# Fitting a nanobody to a Bdellovibrio YheU family protein

The target is a YheU family protein from Bdellovibrio, or possibly one domain of it. The binder is a 118-residue nanobody.

Target sequence: MASEKRIALTNFVEIPMTALSDSILSGFIESFVRHHYPSSSESILIQKAIEVRTEIQNKELLIYFDLSDDTVHLIRAAKAYKKAL

Starting nanobody: QVQLQESGGGLVQAGGSLRLSCAGSGRFDDIAAMAWFRQAPGKEREFVSSIFVGDGATVYRDSVKGRFTIARDNAANAVYLQMNSLKPEDTAVYYCAAIDLIRSRVYWGQGTQVTVSS

Modelled complex:
Amino acid sequence: MASEKRIALTNFVEIPMTALSDSILSGFIESFVRHHYPSSSESILIQKAIEVRTEIQNKELLIYFDLSDDTVHLIRAAKAYKKAL
Amino acid sequence: QVQLQESGGGLVQAGGSLRLSCAGSGRFDDIAAMAWFRQAPGKEREFVSSIFVGDGATVYRDSVKGRFTIARDNAANAVYLQMNSLKPEDTAVYYCAAIDLIRSRVYWGQGTQVTVSS
């Protein structure tokens, strides 16, 4: 879905950064930037990875895993909400 | 790469207890969380509980808080769901899930039936 609207997250799992080891977090960030910037040089990928890590550390981006289609989402905190379970 | 096998389901009277087990095999290095979901006939699959591998934090669906307990065996790649004070509304197929954040993949078990009679 290409929509920018906030959505109900009934099939999502929020994965807090504090619940991840450094190796899993680093591996996730590397995989994410390579998927989203596949034509970029290594130096650009490194810069993108630093930006993504900083935004996650600052809680500007949140990690949500969508169990309906096995996709991961980095969602701006201002656009996200969590449905009560 | 990861395979999950649930067990422990069955028929139980309301107010009773069951303990579900989920045994994992394969490579668990990249698994960030393990979880239980359930699906009743004619309903959408719904979250029950999760446990995060890195810090052991747990999350529960509101309707099961205080009745269900999720636990993980650190050495065995296994997760358990202790279900107490069972209600007919808990009747469902229960599924174990393992979340691989790096590969963006969920591994699902085959499910185990829980039936709670009144």
């Amino acid at each position: 879905m290409a929509s920018e609207k906030r959505i109900a997250l009934t099939n999502f799992v929020e994965i807090p950064m504090t619940a991840l080891s450094d190796s899993i977090l680093s591996g996730f960030i590397e995989s994410f930037v390579r998927h989203h910037y596949p034509s970029s040089s290594e130096s650009i990928l490194i810069q993108k990875a630093i930006e993504v890590r900083t935004e996650i550390q600052n809680k500007e981006l949140l990690i949500y895993f969508d169990l309906s289609d096995d996709t991961v989402h980095l969602i701006r905190a201002a656009k996200a909400y969590k449905k009560a379970l | 790469q990861v395979q999950l096998q649930e067990s422990g389901g069955g028929l139980v009277q309301a107010g009773g207890s069951l303990r579900l087990s989920c045994a994992g095999s394969g490579r668990f290095d990249d698994i960030a969380a393990m979880a239980w979901f359930r699906q009743a006939p004619g309903k959408e699959r719904e979250f029950v509980s999760s446990i995060f591998v890195g810090d052991g934090a747990t999350v529960y669906r509101d309707s099961v808080k205080g009745r269900f307990t999720i636990a993980r065996d650190n050495a065995a790649n296994a997760v358990y769901l202790q279900m107490n004070s069972l209600k007919p509304e808990d009747t469902a197929v229960y599924y174990c899930a393992a979340i691989d954040l790096i590969r963006s993949r969920v591994y699902w078990g085959q499910g185990t039936q829980v039936t709670v009679s009144s």

The site combines helices, strands and loops. The nanobody's CDR2 loop lies against the target's Ile15, Pro16 and Ala19, while CDR3 reaches between the helix bearing Phe28 and the strands bearing Phe65 and Val72. Framework residues cover the target's Leu67. Numbering runs sequentially along each chain and follows no antibody scheme.

All structures and binding changes here are computed, and none has been confirmed by measurement. Every mutation is in the nanobody, and each mutant is made from and compared with the best design so far, called the template.

## CDR3 and its neighborhood

Ser104 hydrogen-bonds to the target backbone at Asp70 and Val72. Does Ser104Tyr increase predicted binding, decrease it or leave it unchanged? It decreases it, and the mutant has no reliable docked structure. A rigid aromatic ring may fit poorly beside this strand.

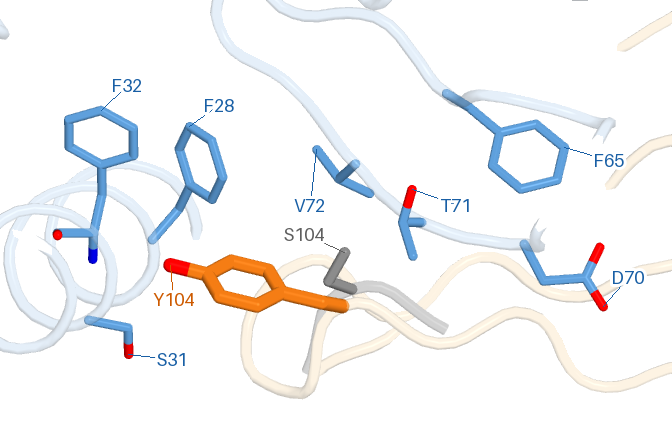
Ser104Tyr near the target's Phe28, Asp70 and Val72, with the old side chain in gray, the new one in orange and target residues in blue. Here and below, any dashes link polar atoms that lie close in one sampled model; the text counts only contacts that most of the models share.

Ile99 rests against the target's Val13 and Phe65. Does Ile99Val hurt predicted binding? Yes, it does, and the binding mode becomes uncertain. Valine is one carbon shorter, so it may leave a gap against these hydrophobic partners.

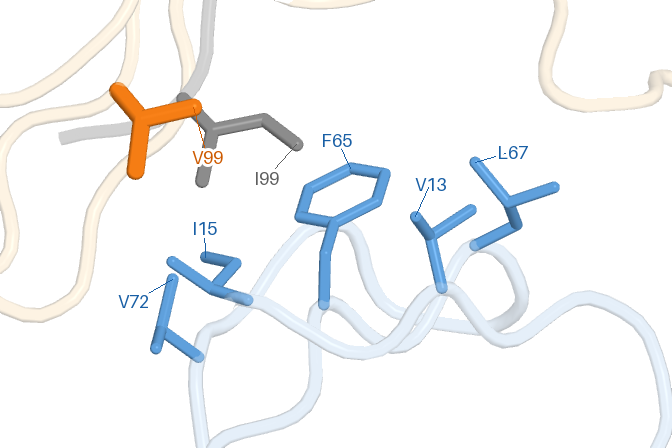
Ile99Val beside the target's Val13 and Phe65.

Arg105 only grazes the target's Phe65 and Asp70. Would Arg105Ile make a better binder? Probably not; it looks worse in the prediction, with no dependable placement. Such faint contacts don't explain the loss, though arginine's charge may complement the acidic Asp70.

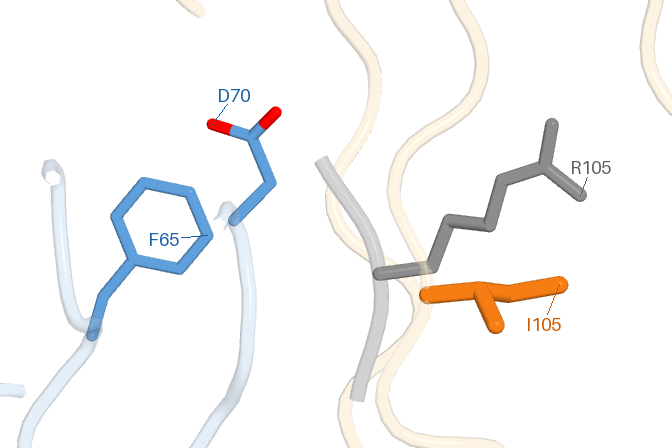
Arg105Ile near the target's Phe65 and Asp70.

Phe52, in CDR2, covers the target's Ile15, Pro16 and Ala19. Ile102 touches the target's Gly27 and Phe28, and its backbone hydrogen-bonds to Ser31. Is predicted binding up, down or flat after Phe52Pro with Ile102Phe? Down, with no convincing complex. Proline removes a broad ring and constrains the backbone, while phenylalanine adds bulk against a helix. Either could be responsible.

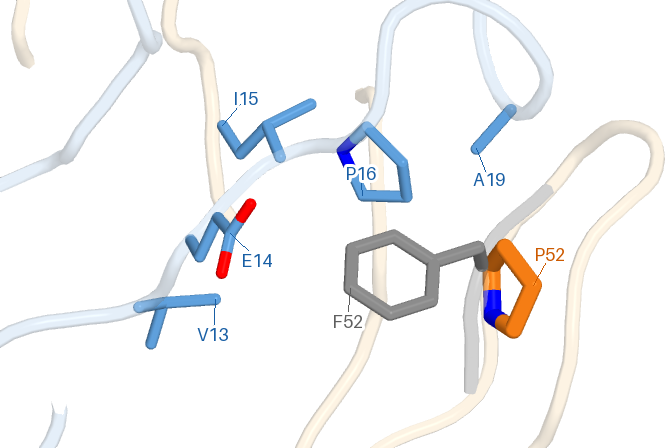
Phe52Pro, laid onto the earlier design's pose, near the target's Ile15, Pro16 and Ala19.

Leu101 sits in a pocket formed by the target's Ile15, Leu20, Phe28, Ile63 and Val72. Should Leu101Tyr be avoided? Yes, predicted binding drops, and the nanobody cannot be placed with confidence. Tyrosine's ring and polar hydroxyl probably suit this greasy pocket poorly.

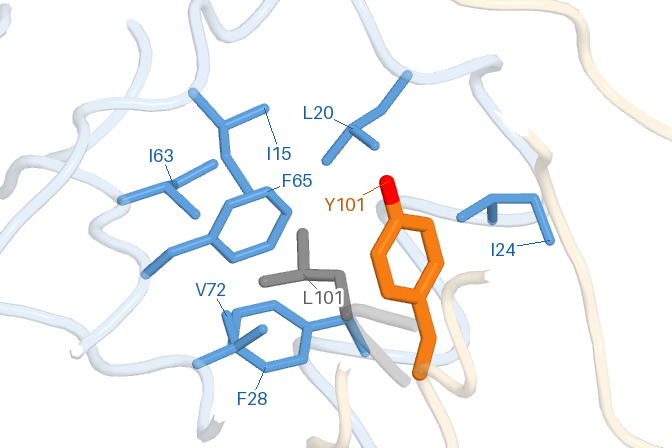
Leu101Tyr among the target's Ile15, Leu20, Phe28 and Val72.

## CDR2 and the surface around the target's Ala19

Gly54 makes a backbone-to-backbone hydrogen bond with the target's Ala19. Does Gly54His raise, lower or preserve predicted binding? It raises it, and this mutant becomes the template. Histidine lies against the target's Ala19, Leu20 and Ser21, probably covering surface that glycine, with no side chain, leaves bare.

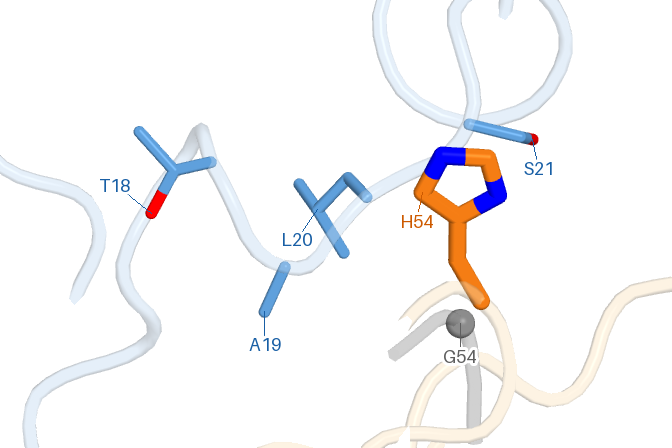
Gly54His beside the target's Ala19, Leu20 and Ser21.

Next door, Asp55 leans on the target's Ala19. Is Asp55Asn expected to hurt binding? No, it helps, and it joins the template. Asparagine keeps that contact and adds a hydrogen bond to the target backbone at Thr18. The likely reason is that its amide can donate a hydrogen to a carbonyl, which charged aspartate cannot. Elsewhere, the nanobody's Phe47 gains contact with the target's Leu67, and its Ile102 loses the target's Ile24.

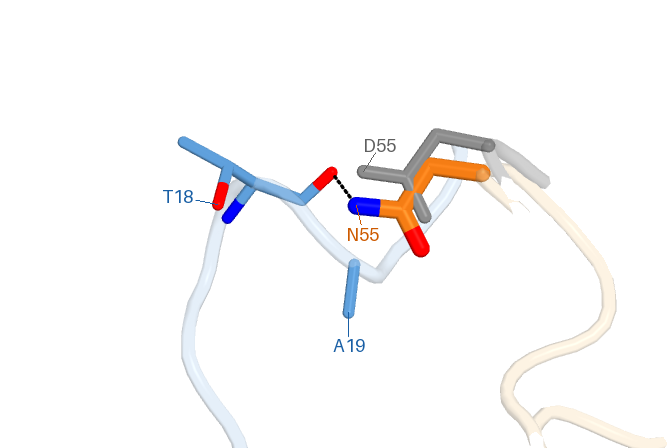
Asp55Asn beside the target's Thr18 and Ala19.

Asn55 now engages the target's Thr18 and Ala19, while Val59 just brushes the target's Val13. Would Asn55Trp with Val59Ala improve the binder? Probably not; it looks far worse, and no trustworthy pose emerges. Swapping a small amide for a bulky ring plausibly costs the hydrogen bond, but trimming position 59 may also contribute.

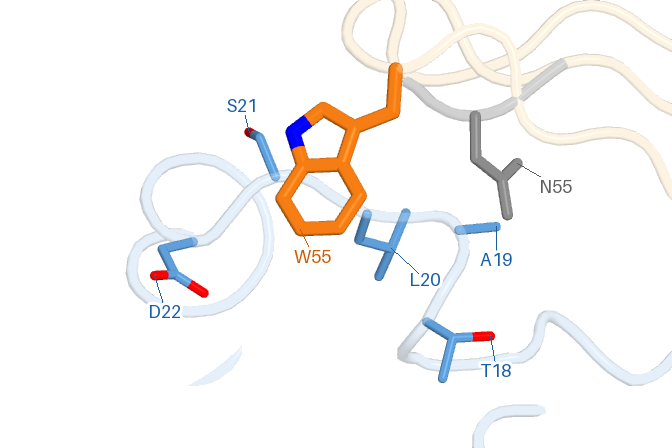
Asn55Trp near the target's Thr18, Ala19 and Leu20.

Phe52 still spans the target's Ile15, Pro16 and Ala19. Up, down or flat: predicted binding after Phe52Ile alone? Sharply down, with the docking left unresolved. Isoleucine is hydrophobic too, so this patch seems to need the breadth of a flat ring.

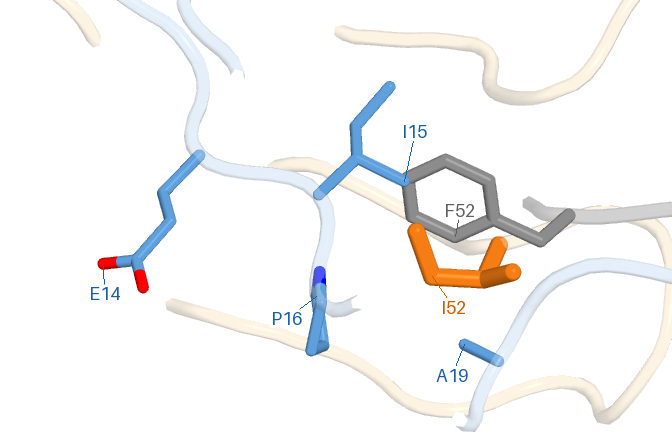
Phe52Ile near the target's Ile15, Pro16 and Ala19.

With Phe52 on that same patch, Ile102 touches the target's Gly27 and keeps its backbone bond to Ser31. Should Phe52Leu with Ile102Leu be avoided? Yes, predicted binding falls steeply, and no reliable complex appears. Losing the ring would fit the previous result, although the change at 102 cannot be separated from it.

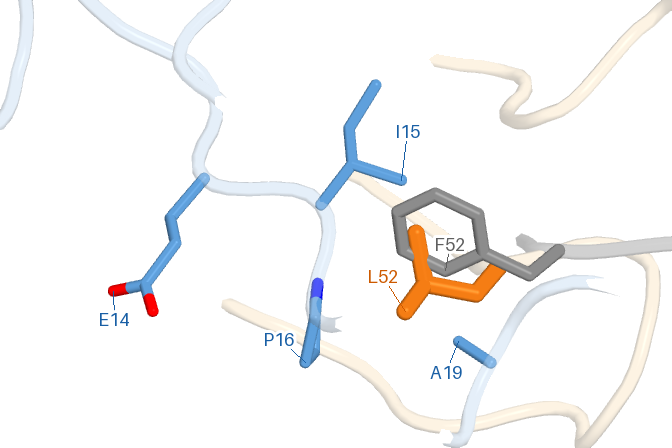
Phe52Leu near the target's Ile15, Pro16 and Ala19.

## The rim of the interface

Ala57, in CDR2, has no steady contact with the target. Is predicted binding increased, decreased or unchanged by Ala57Leu? It is about unchanged, so the template stays. Leucine reaches the target's Pro16, but a contact this peripheral may bury too little surface to matter.

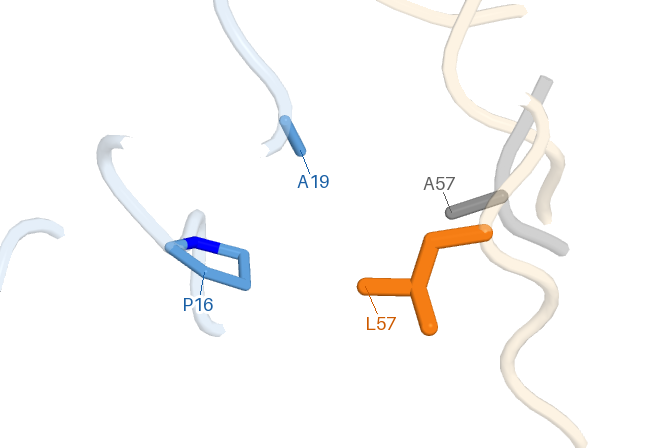
Ala57Leu near the target's Pro16 and Ala19.

Asp29, in CDR1, makes only glancing contact with the target's Ile24. Does Asp29Arg hurt predicted binding? No, it is essentially unchanged, and the mutation is not kept. Arginine stays just as marginal, suggesting that either charge mostly faces solvent.

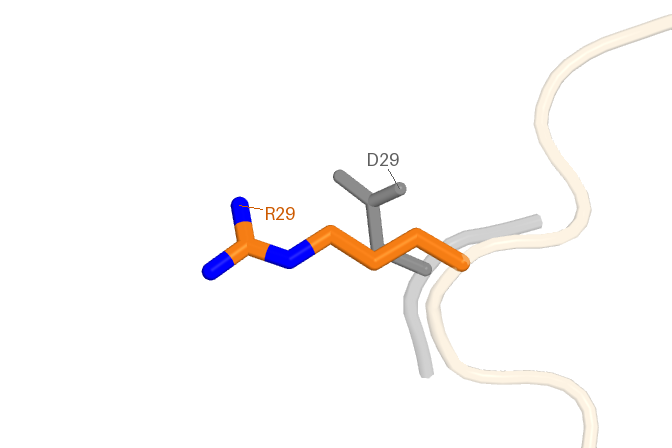
Asp29Arg, with no target residue close enough to be drawn.

## CDR3 between the target's helices and strands

Leu101 now nestles among the target's Ile15, Leu20, Ile24, Phe28 and Val72. Would Leu101Asp make the binder better? Probably not; the prediction is far worse and offers no credible pose. Burying a charge among hydrophobic side chains would strip away its water with little in return.

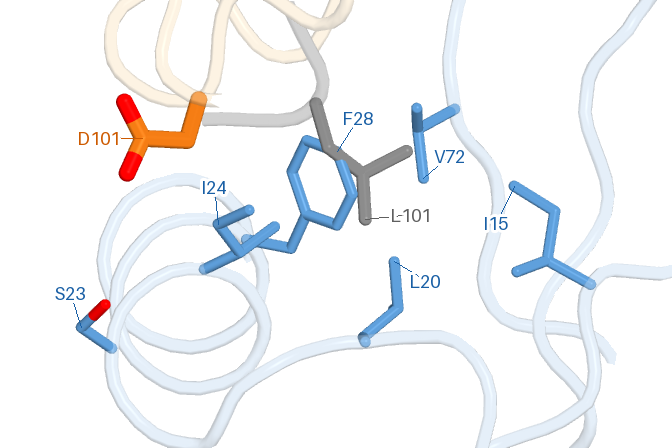
Leu101Asp among the target's Ile15, Leu20, Ile24, Phe28 and Val72.

Phe52 covers the target's Ile15, Pro16 and Ala19, and Ser104 by now only skims the target's Asp70, Thr71 and Val72. Is predicted binding up, down or flat after Phe52Tyr with Ser104Arg? Up, and both enter the template. Tyrosine keeps the ring's contacts and adds the target's Leu20. Arginine extends along the target's Phe28, Ser31, Phe32 and His35, hydrogen-bonding to Ser31. Its long chain and flat, charged tip plausibly suit this aromatic helix face, but neither mutation can take sole credit. The framework's contacts also shift, and its Arg45 loses a salt bridge to the target's Asp70.

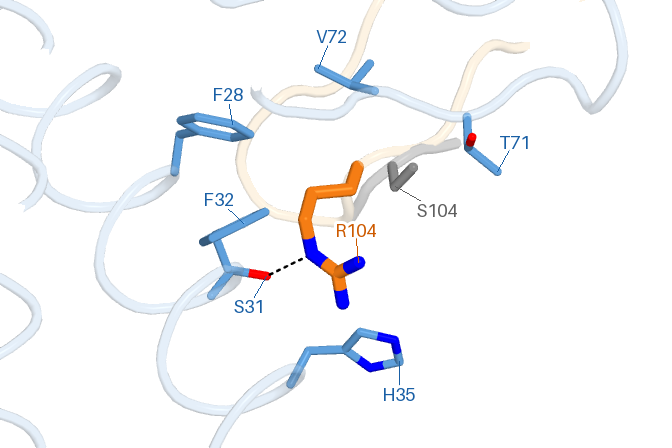
Ser104Arg beside the target's Phe28, Ser31, Phe32 and His35.

Leu101 remains in its pocket, touching the same target residues. Should Leu101Phe be avoided? Yes, predicted binding drops. Phenylalanine keeps the target's Ile15, Leu20, Ile24 and Val72 but loses Phe28, and the nanobody's Arg104 loses its packing against the target's Ser31 and Phe32. The ring may nudge CDR3 off the helix. With tyrosine and aspartate also disfavored, the pocket appears to select for shape as well as hydrophobicity.

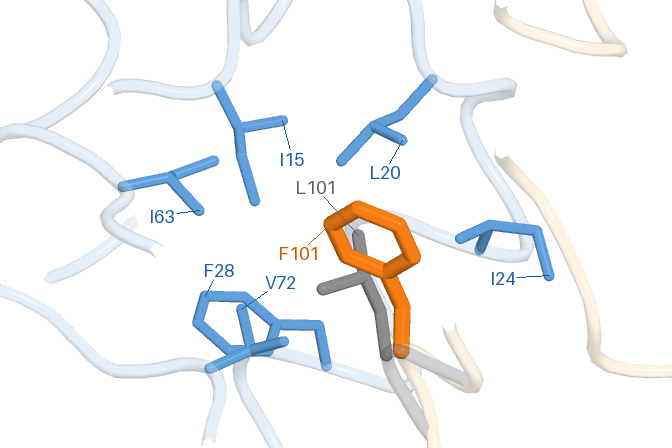
Leu101Phe among the target's Ile15, Leu20, Ile24, Phe28 and Val72.

Val106 sits against the target's Phe65. Does Val106Ala increase predicted binding, decrease it or leave it alone? It increases it, giving a new template. Alanine still touches Phe65, and the nanobody's Ile99 regains contact with that ring, while its Ile102 loses the target's Ile24. The smaller side chain may let CDR3 settle closer to the strand.

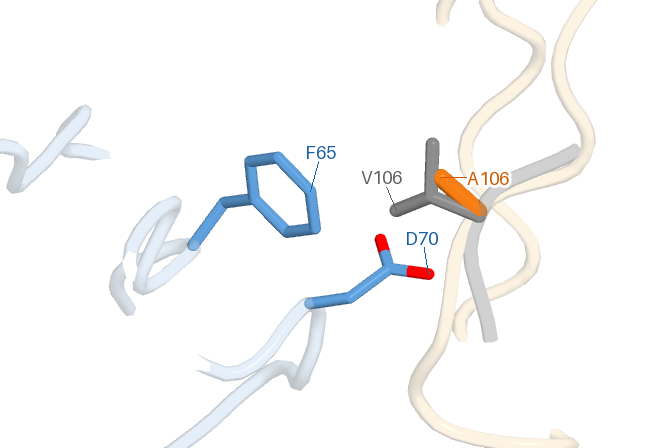
Val106Ala beside the target's Phe65 and Asp70.

Arg104 lies along the target's Phe28, Ser31, Phe32 and His35, with a hydrogen bond to Ser31 and a backbone-to-backbone bond to Val72. Does Arg104Tyr hurt predicted binding? Yes, badly. Tyrosine touches only the target's Val72, and the nanobody's Trp108 loses its hydrogen bond to the target's Asp70. Tyrosine has now fared worse than both serine and arginine here, probably because its stiff ring can neither tuck beside the strand nor follow the helix.

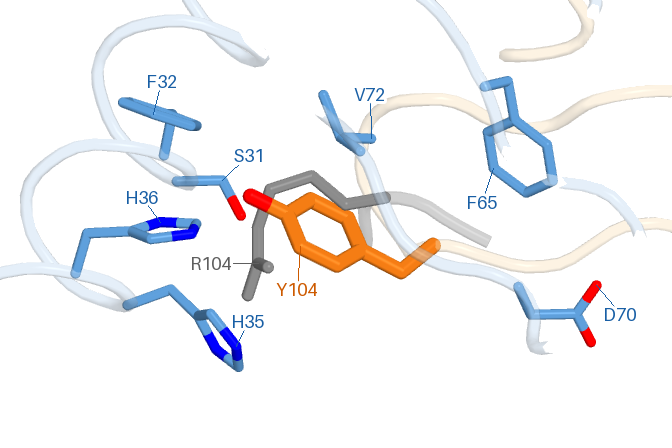
Arg104Tyr near the target's Ser31, Phe32, His35 and Val72.

## What this target wants

The best design carries Phe52Tyr, Gly54His, Asp55Asn, Ser104Arg and Val106Ala. It is predicted to bind far better than the starting nanobody, and its modelled interface is confident.

Final nanobody: QVQLQESGGGLVQAGGSLRLSCAGSGRFDDIAAMAWFRQAPGKEREFVSSIYVHNGATVYRDSVKGRFTIARDNAANAVYLQMNSLKPEDTAVYYCAAIDLIRRRAYWGQGTQVTVSS

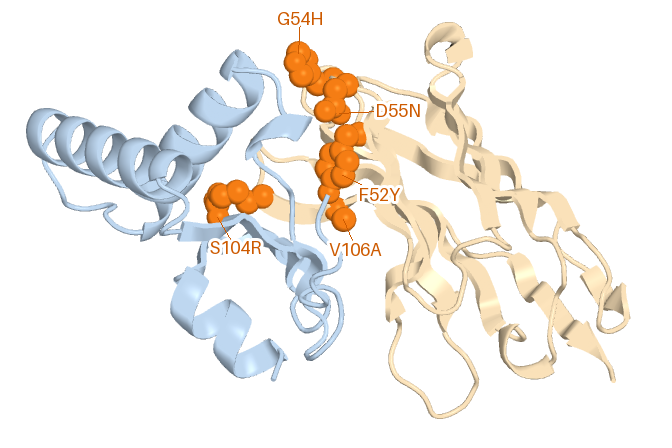
The whole final complex, with the target in pale blue, the nanobody in pale orange and side chains that differ from the start as orange spheres.

In CDR3, the predictions favor leucine at 101 for the target's hydrophobic pocket and a long, flexible arginine at 104 for the helix face from Phe28 to His35. Near the target's Phe65, they prefer isoleucine at 99, arginine at 105 and a small alanine at 106. Ile102 supplies a backbone bond to the target's Ser31, but it was never changed alone, so its side-chain needs remain open.

In CDR2, they favor an aromatic ring at 52 over the target's Ile15, Pro16 and Ala19, histidine at 54 to cover Ala19 through Ser21, and a neutral hydrogen-bond donor at 55 for the Thr18 backbone. The unmutated framework residues Phe37, Arg45, Phe47 and Trp108 complete the interface around the target's Val13, Phe65, Leu67 and Asp70.

The predictions argue against rings or a negative charge at 101, tyrosine at 104, valine at 99, isoleucine at 105 and aliphatic side chains at 52. The changes tried at rim positions 29 and 57 make little predicted difference.